The binder covers a surface of a bacterial toxin made of an exposed strand, the neighbouring C-terminal helix and several loops. The strand offers backbone groups for hydrogen bonding, and both strand and helix present nonpolar side chains.

Target sequence: MARFEYNSEKSKTNKERHGIDFDEARELWEGTHVIIPAKNVLGENRYAILGLVRKRVHMAIYTERGAGIRIISCHKADKRWVNLYEKSIKG

The binder is an antibody Fv with a heavy chain (HC) and a light chain (LC), starting from: VH: EVQLVQSGAEVKKPGESLKISCQAFGYSLTYSPIEWIRQMPGQGLEWIGLIFPFTSVINYNENFKGQATLSADKSSSTAYLQWSSLKASDTAMYFCARRIHVVRPRRRKYYWGQGTMVTVSS VL: DVVMTQTPLSLPVTPGEPASISCTSGQSVDDDSYKFYLHWYLQKPGQSPKLLIYKTSIRASGVPDRFSGSGSGTDFTLKISRVEAEDVGVYFCSQGNVPSRTFGQGTKLEIK

In silico complex, binder last:
């Protein structure tokens, strides 16, 4: 299992804006998910993950910290990202 | 059938530039990241970088920033690697590869192009 | 970037005998997260590398069950239970699928 970390204030803000905090976002890594590159920031490699939270496709941005995962943001995926998720798991 | 087909071998002189194409068949290039890897003669594999046309994200190996340029043309389903100011040490087989990391489904097909040999000599 | 070290670099094997290749991450890992990103490739003579094992232990499509992978932390192993002539080539371990990837130096398996 991966270890997770995050900024607690950002997790709280994410819950207020998107209805999901970063503890709930850990569910993305538990099921079928797609990992893709995201825009690098401040010399850190960032990734996007697409997966299911409460049976809805969500997207999170994260970075790797040593052997662990730092969650940066999470929200329900829009139609474009849902399509990518569905195409990726089929093929 | 999913396939990546690369442009043919090239012989170059030091200081010249290079542009290799990698055309995707059997799927849309838009929805899969394409990475580029090179293999110098008798040596291991070096990752050059990755382009994801869906998001326009491009990530480079830091050792090749300023030398390598990745691009894609969605309409022709073709990715490109450009290399500026070649040196003899850039002699290598250059590969493109399709990359999707889907965790849980077991039968993932990861496809590499056939390679493009680039020889740089005086 | 994570440095991946393979041993041995040259592996002569008698047909029918087992073979084992080790891959060690240069970074210390406190949990099993790296096993999700550890893959093995086989490059047969004159061919492009092809995926053999992904996520440490899962065989890619069409890979015979004589190939197996295992490991955790920093230490990973590819095993061939009975080497066949078609297994000749260079084996690479790799970590990281996105956005960057590193490869071991390769292990050349030869029949002898």
């Amino acid at each position: 299992m991966a270890r997770f970390e995050y900024n607690s204030e950002k997790s709280k803000t994410n819950k207020e804006r998107h209805g999901i905090d970063f503890d709930e976002a850990r569910e993305l890594w538990e099921g079928t998910h797609v990992i893709i590159p995201a825009k690098n920031v401040l010399g850190e490699n960032r990734y996007a993950i697409l997966g299911l939270v409460r049976k809805r496709v969500h997207m999170a941005i994260y970075t790797e910290r040593g052997a662990g995962i730092r969650i940066i943001s999470c929200h329900k995926a829009d139609k474009r990202w849902v399509n990518l998720y569905e195409k990726s798991i089929k093929g | 059938e999913v396939q990546l087909v690369q442009s043919g071998a090239e012989v170059k002189k030091p200081g010249e530039s290079l542009k290799i194409s990698c055309q995707a068949f059997g799927y849309s290039l838009t929805y899969s990241p394409i990475e580029w890897i090179r293999q110098m003669p008798g040596q291991g594999l070096e990752w050059i970088g990755l382009i994801f046309p869906f998001t326009s994200v491009i990530n480079y190996n830091e050792n090749f920033k300023g030398q390598a340029t990745l691009s894609a043309d969605k309409s022709s389903s073709t990715a490109y690697l450009q290399w500026s100011s070649l040196k003899a040490s850039d002699t290598a087989m250059y590969f493109c590869a399709r990359r999707i990391h889907v965790v849980r489904p077991r039968r993932r097909k990861y496809y590499w192009g056939q390679g493009t040999m680039v020889t740089v000599s005086s | 970037d994570v440095v991946m070290t393979q041993t041995p670099l040259s592996l002569p094997v008698t047909p029918g005998e087992p073979a084992s290749i080790s891959c060690t991450s240069g970074q210390s890992v406190d949990d099993d997260s790296y096993k999700f990103y550890l893959h093995w490739y086989l490059q047969k003579p004159g061919q492009s590398p092809k995926l053999l094992i992904y996520k440490t232990s899962i065989r890619a499509s069409g890979v015979p069950d004589r190939f197996s992978g295992s490991g955790s932390g920093t230490d990973f192993t590819l095993k061939i239970s009975r080497v066949e002539a078609e297994d000749v080539g260079v084996y690479f371990c790799s970590q990281g699928n996105v956005p960057s990837r590193t490869f071991g130096q390769g292990t050349k398996l030869e029949i002898k």

The structures here are computed, so every effect on binding is a prediction and not a measurement. Binder residues carry HC or LC and are numbered sequentially along each chain, while unprefixed residues belong to the target. Each design is made from, and compared with, the best so far, called the working design.

Claim: the HC Val102Phe variant and the starting design bind about equally. True or false?

Prediction: False; the variant binds worse. HC Val102, in CDR-H3, rests against Ser88 and Ile89 at the end of the helix. A phenyl ring may be too bulky there, though the variant cannot be placed reliably enough to confirm a clash.

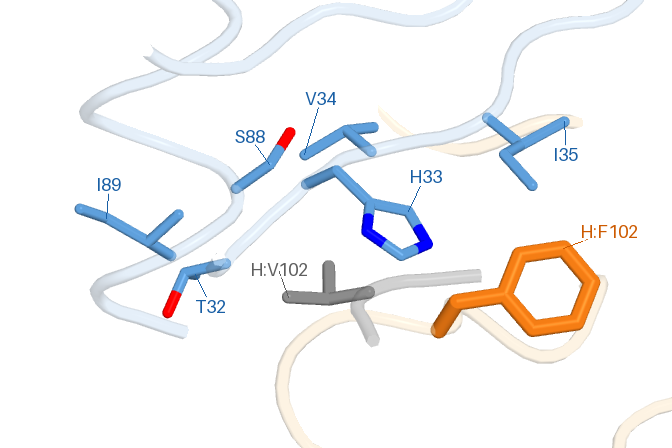
HC Val102Phe near Ser88 and Ile89, with the old side chain in gray, the new one in orange and target residues in blue. In every panel, a dashed line is a polar contact in that particular model; a bond that most other predictions lack is treated as absent in the text.

In which direction does HC Phe54Asp/LC Val29Phe push binding?

Prediction: Sharply downward. HC Phe54, in CDR-H2, lies against Arg80, Trp81 and Leu84, and its backbone hydrogen-bonds to Arg80. LC Val29 has no stable contact. The new binding geometry is uncertain, but a small, charged aspartate plausibly suits this largely nonpolar patch poorly. Either substitution could contribute.

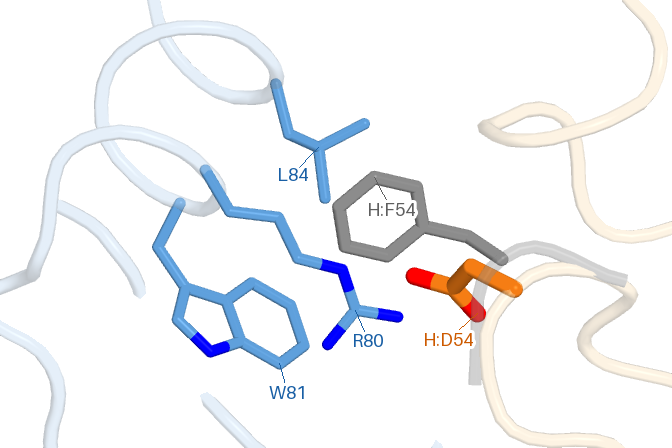
HC Phe54Asp beside Arg80, Trp81 and Leu84, with the variant overlaid on the earlier design's pose.

Should LC Tyr37Asp be avoided?

Prediction: Not necessarily; it is neutral. The tyrosine only grazes Tyr62 and Glu64, and the aspartate makes no lasting contact, so there seems little to lose. Elsewhere, HC Lys109 gains a hydrogen bond to the Gly91 backbone while LC Tyr34 loses its bond to the Gly66 backbone. The substitution is not kept.

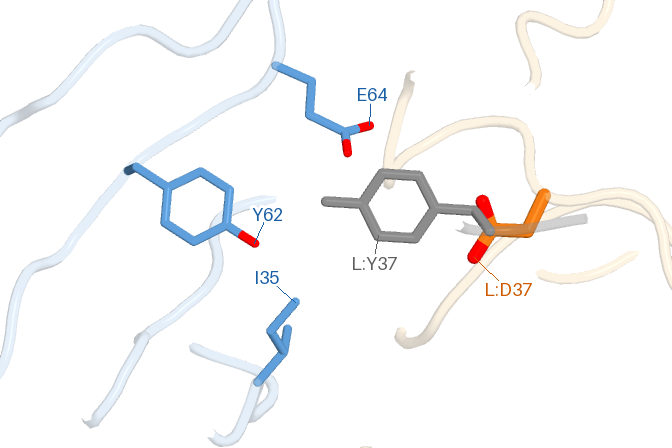
LC Tyr37Asp with Ile35, Tyr62 and Glu64.

Will the target be bound less tightly after HC Thr55Ser/LC Asp31Pro?

Prediction: No, about as tightly. Serine meets Trp81 as threonine does, suggesting that the methyl group is dispensable, and LC position 31 engages the target with neither side chain. HC His101 picks up Ile36, while LC Tyr34 loses its bond to Gly66. The working design stays unchanged.

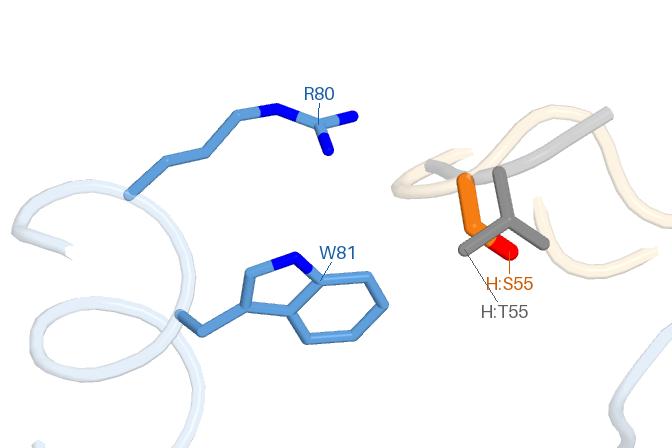
HC Thr55Ser next to Arg80 and Trp81.

Claim: the HC Phe54Asp/LC Asp30Gln variant and the working design bind about equally. True or false?

Prediction: False; the variant binds far worse. Its contacts cannot be assigned with confidence. LC Asp30 only brushes Ala67 to begin with, and HC Phe54Asp has now fared badly with different partners, which points toward the aspartate facing the helix.

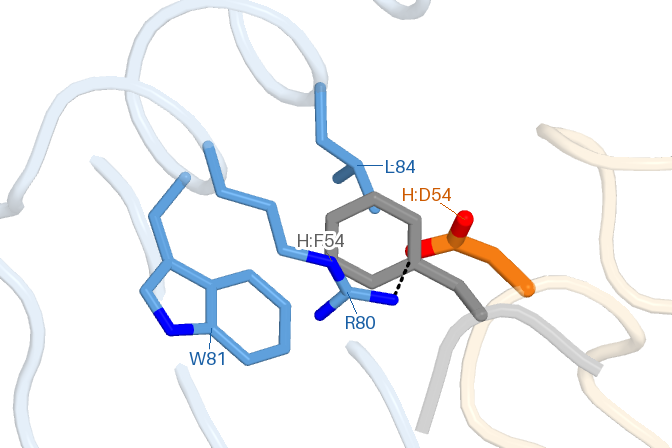
HC Phe54Asp with Arg80, Trp81 and Leu84.

In which direction does HC Phe54Leu/LC Tyr37Thr push binding?

Prediction: Steeply downward. No dependable arrangement of the complex emerges. Since LC position 37 tolerates aspartate, suspicion falls on the leucine, which is nonpolar but may cover the helix less well than a flat ring in this setting. An effect of the threonine cannot be excluded.

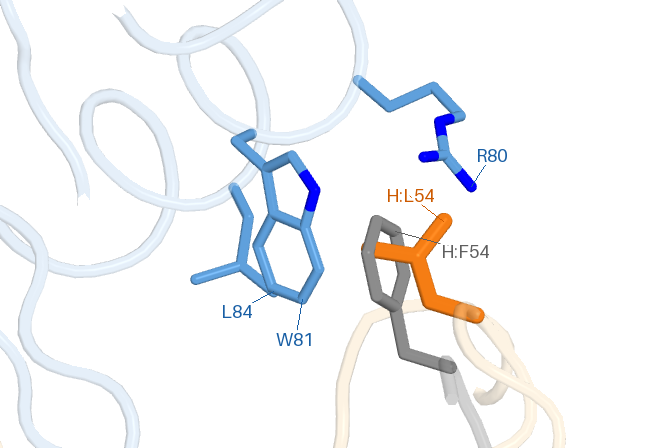
HC Phe54Leu near Arg80, Trp81 and Leu84.

Should HC Phe54Asp/LC Pro99Leu be avoided?

Prediction: Yes, binding drops greatly. LC Pro99, in CDR-L3, sits against Asn45 and Tyr47, but where the leucine would lie is unclear. HC Phe54Asp accompanies large losses in other designs too, so this one says little about LC position 99.

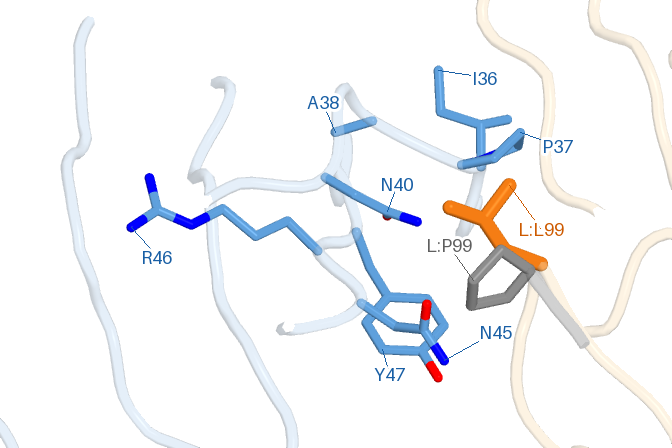
LC Pro99Leu near Asn45, Arg46 and Tyr47, with the variant superimposed on the earlier design's pose.

Will the target be bound less tightly after HC Tyr31Ile/LC Asp30Glu?

Prediction: Yes, less tightly. HC Tyr31, in CDR-H1, lies across Leu84 and Lys87, and a shorter, branched isoleucine may fail to span them. The LC substitution keeps its charge at a marginal contact and seems the less likely cause, although the variant's contacts remain unresolved.

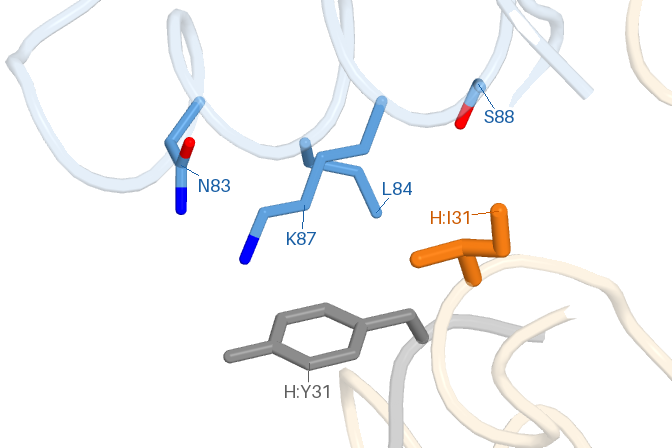
HC Tyr31Ile alongside Asn83, Leu84, Lys87 and Ser88.

Claim: the HC Phe52Leu/LC Ser33Asp variant and the working design bind about equally. True or false?

Prediction: False; the variant binds much worse. HC Phe52 bridges Ile36 and Pro37 on the strand and Leu84 on the helix, while LC Ser33 hydrogen-bonds to the Ala67 backbone. Leucine might loosen the bridge, or aspartate, which cannot donate a hydrogen bond as serine does, might upset the loop contact. Without a trustworthy structure the cause stays open.

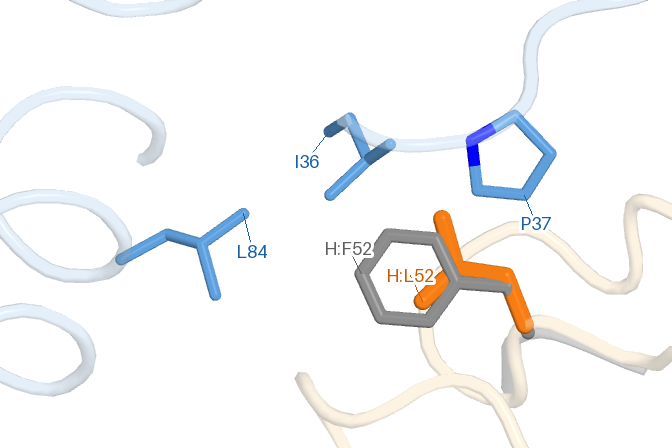
HC Phe52Leu with Ile36, Pro37 and Leu84, the variant being laid over the earlier design's pose.

In which direction does LC Pro99His push binding?

Prediction: Strongly upward. Histidine retains the contacts with Asn45 and Tyr47, reaches Arg46 and hydrogen-bonds to its backbone. The polar ring probably helps by combining packing with a bond that proline cannot offer.

The wider interface shifts too. LC Tyr34 trades its Gly66 bond for contact with Ala2 and Trp29, and LC Lys35 meets Glu64, while HC Leu50 leaves Pro37 and HC Val57 leaves Ala38. This becomes the working design.

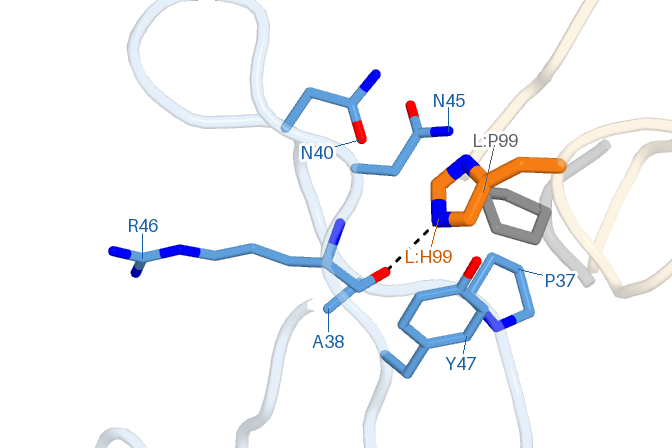
LC Pro99His among Pro37, Asn45, Arg46 and Tyr47.

Should HC Phe54Leu on its own be avoided here?

Prediction: Yes, binding drops steeply. Leucine still touches Arg80 and Trp81, but the Leu84 contact and the backbone hydrogen bond to Arg80 disappear. Farther away, LC Asn97 loses a hydrogen bond to Glu64 and LC Tyr34 leaves Ala2, although LC Val98 gains Ile35. Losing Leu84 may be part of the cost in this background. The substitution is dropped.

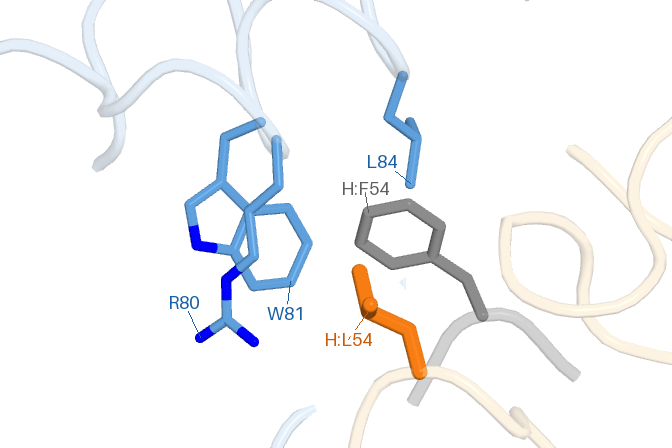
HC Phe54Leu facing Arg80, Trp81 and Leu84.

Will the target be bound less tightly after HC Phe52Leu/LC Asp32Leu?

Prediction: No, more tightly. HC Leu52 holds Ile36 and Pro37 but gives up Leu84, and LC position 32 moves from Met1 to Arg3. These contacts do not readily explain the gain, and neither substitution can be credited alone. The earlier loss with HC Phe52Leu may therefore reflect its partner or the absence of LC His99. Both substitutions join the working design.

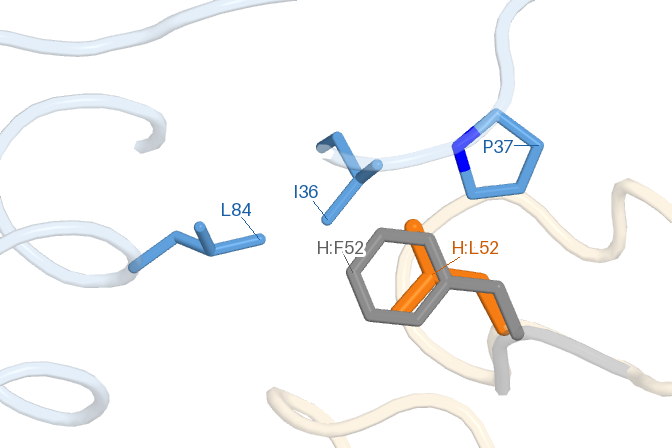
HC Phe52Leu beside Ile36, Pro37 and Leu84.

Claim: the HC His101Met/LC Lys35Asn variant and the working design bind about equally. True or false?

Prediction: False; the variant binds far worse. Methionine preserves the backbone pairing with Ile35 and the packing against Val34 and Ile36, but loses histidine's hydrogen bond to Ser88. LC Asn35 abandons Glu64 and the Gly66 backbone, instead touching Ile35 and hydrogen-bonding to Tyr62. HC Leu52 also loses Pro37. The missing Ser88 bond, the missing positive charge near Glu64, or both could be responsible.

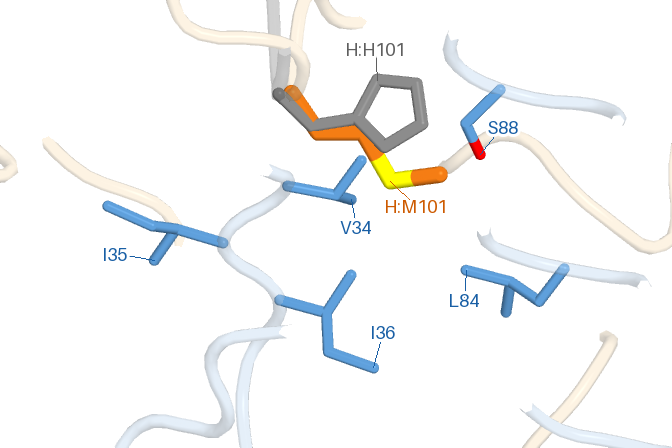
HC His101Met with Val34, Ile35, Ile36 and Ser88.

In which direction does LC Tyr34Asp/LC Lys35Arg push binding?

Prediction: Nowhere much; it stays put. Aspartate gives up the tyrosine's contact with Trp29 and only skims Ile35. Arginine loses the lysine's bond to Gly66 but forms a salt bridge with Glu64. The gain may offset the losses, and the pair is not carried forward.

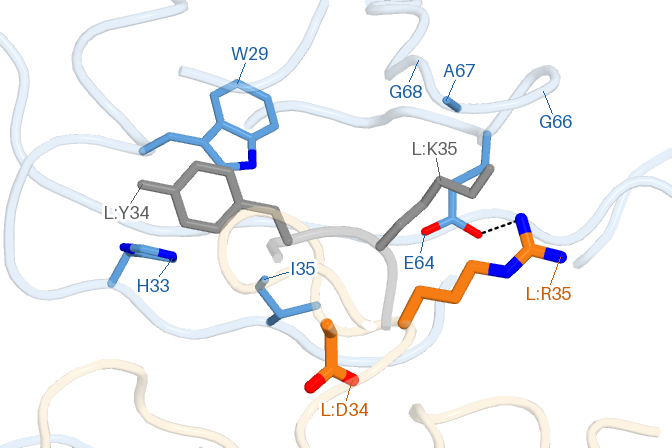
LC Tyr34Asp/LC Lys35Arg near Trp29, Ile35, Glu64 and Gly66.

Should HC Arg98Tyr be avoided?

Prediction: Yes, binding falls a long way. HC Arg98 hydrogen-bonds to the backbone of Gly91, whereas tyrosine finds no steady partner. HC His101 also loses Val34, Ile36 and its Ser88 bond, and new contacts such as HC Tyr27 with Lys87 do not compensate. The long, positive arginine probably suits the target's C-terminus and may help position CDR-H3. It stays in place.

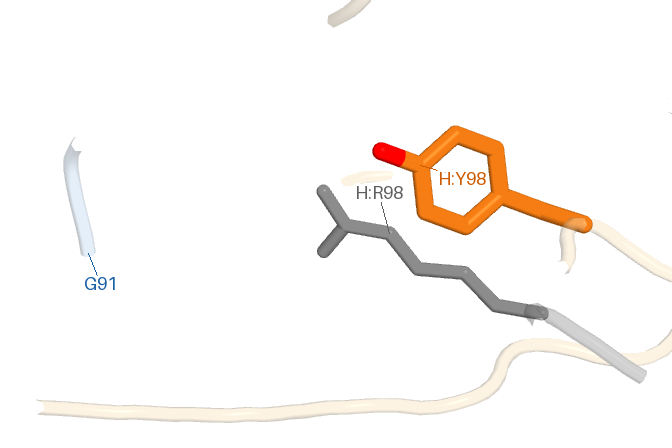
HC Arg98Tyr and the target's Gly91.

Will the target be bound less tightly after HC Phe54Leu/HC Val103Ser?

Prediction: No, more tightly. HC Ser103 keeps valine's packing and backbone pairing with His33, and its hydroxyl adds a hydrogen bond to that residue's backbone. HC Leu54 leaves Arg80 but holds both Trp81 and Leu84, whereas the lone leucine substitution loses Leu84. Elsewhere, HC Tyr31 exchanges its Asn83 hydrogen bond for packing.

The serine's bond and the retained Leu84 contact may explain the gain, but the background now also includes HC Leu52 and LC Leu32, so the serine's effect is not isolated. Both substitutions are kept.

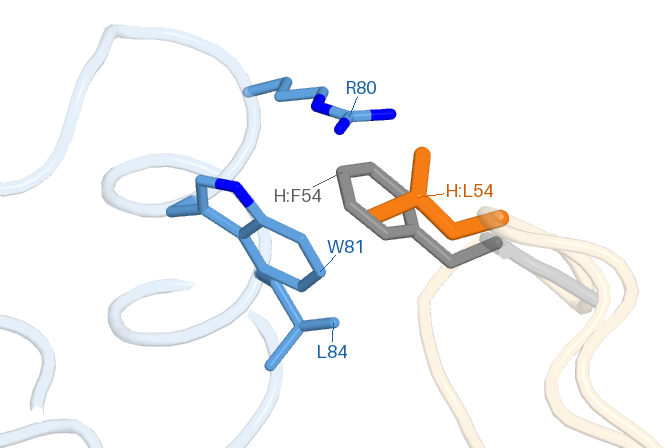
HC Phe54Leu shown with Arg80, Trp81 and Leu84.

The best design overall, predicted to bind far better than the start, carries HC Phe52Leu/HC Phe54Leu/HC Val103Ser/LC Asp32Leu/LC Pro99His: VH: EVQLVQSGAEVKKPGESLKISCQAFGYSLTYSPIEWIRQMPGQGLEWIGLILPLTSVINYNENFKGQATLSADKSSSTAYLQWSSLKASDTAMYFCARRIHVSRPRRRKYYWGQGTMVTVSS VL: DVVMTQTPLSLPVTPGEPASISCTSGQSVDDLSYKFYLHWYLQKPGQSPKLLIYKTSIRASGVPDRFSGSGSGTDFTLKISRVEAEDVGVYFCSQGNVHSRTFGQGTKLEIK

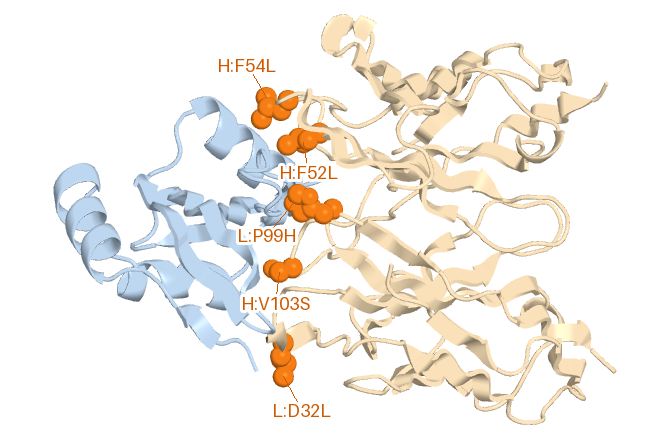
The whole final complex, with the target in pale blue, the binder in pale orange and side chains that differ from the start as orange spheres.

Against this target, the predictions favor a CDR-H3 that pairs with the backbone at His33 and Ile35 and adds polar side-chain contacts: HC Ser103 to His33, HC His101 to Ser88 and HC Arg98 to Gly91. Among these, only the arginine is tested alone. At HC position 102, compact valine is favored over phenylalanine.

On the helix and adjoining strand, they favor largely nonpolar cover, with HC Tyr31 over Leu84 and Lys87, HC position 52 against Ile36 and Pro37, and HC position 54 reaching both Trp81 and Leu84. Leucine serves at the latter two positions only in some combinations.

In the light chain, the clearest modelled gain comes from LC His99, which packs against Asn45 and Tyr47 and bonds to the Arg46 backbone. Lysine or arginine at LC position 35 appears to suit Glu64, while LC positions 31 and 37 and HC position 55 tolerate some change.

The predictions argue against HC Arg98Tyr and HC Val102Phe and, on the evidence of paired substitutions only, against HC Phe54Asp, HC Tyr31Ile, LC Ser33Asp and HC His101Met/LC Lys35Asn.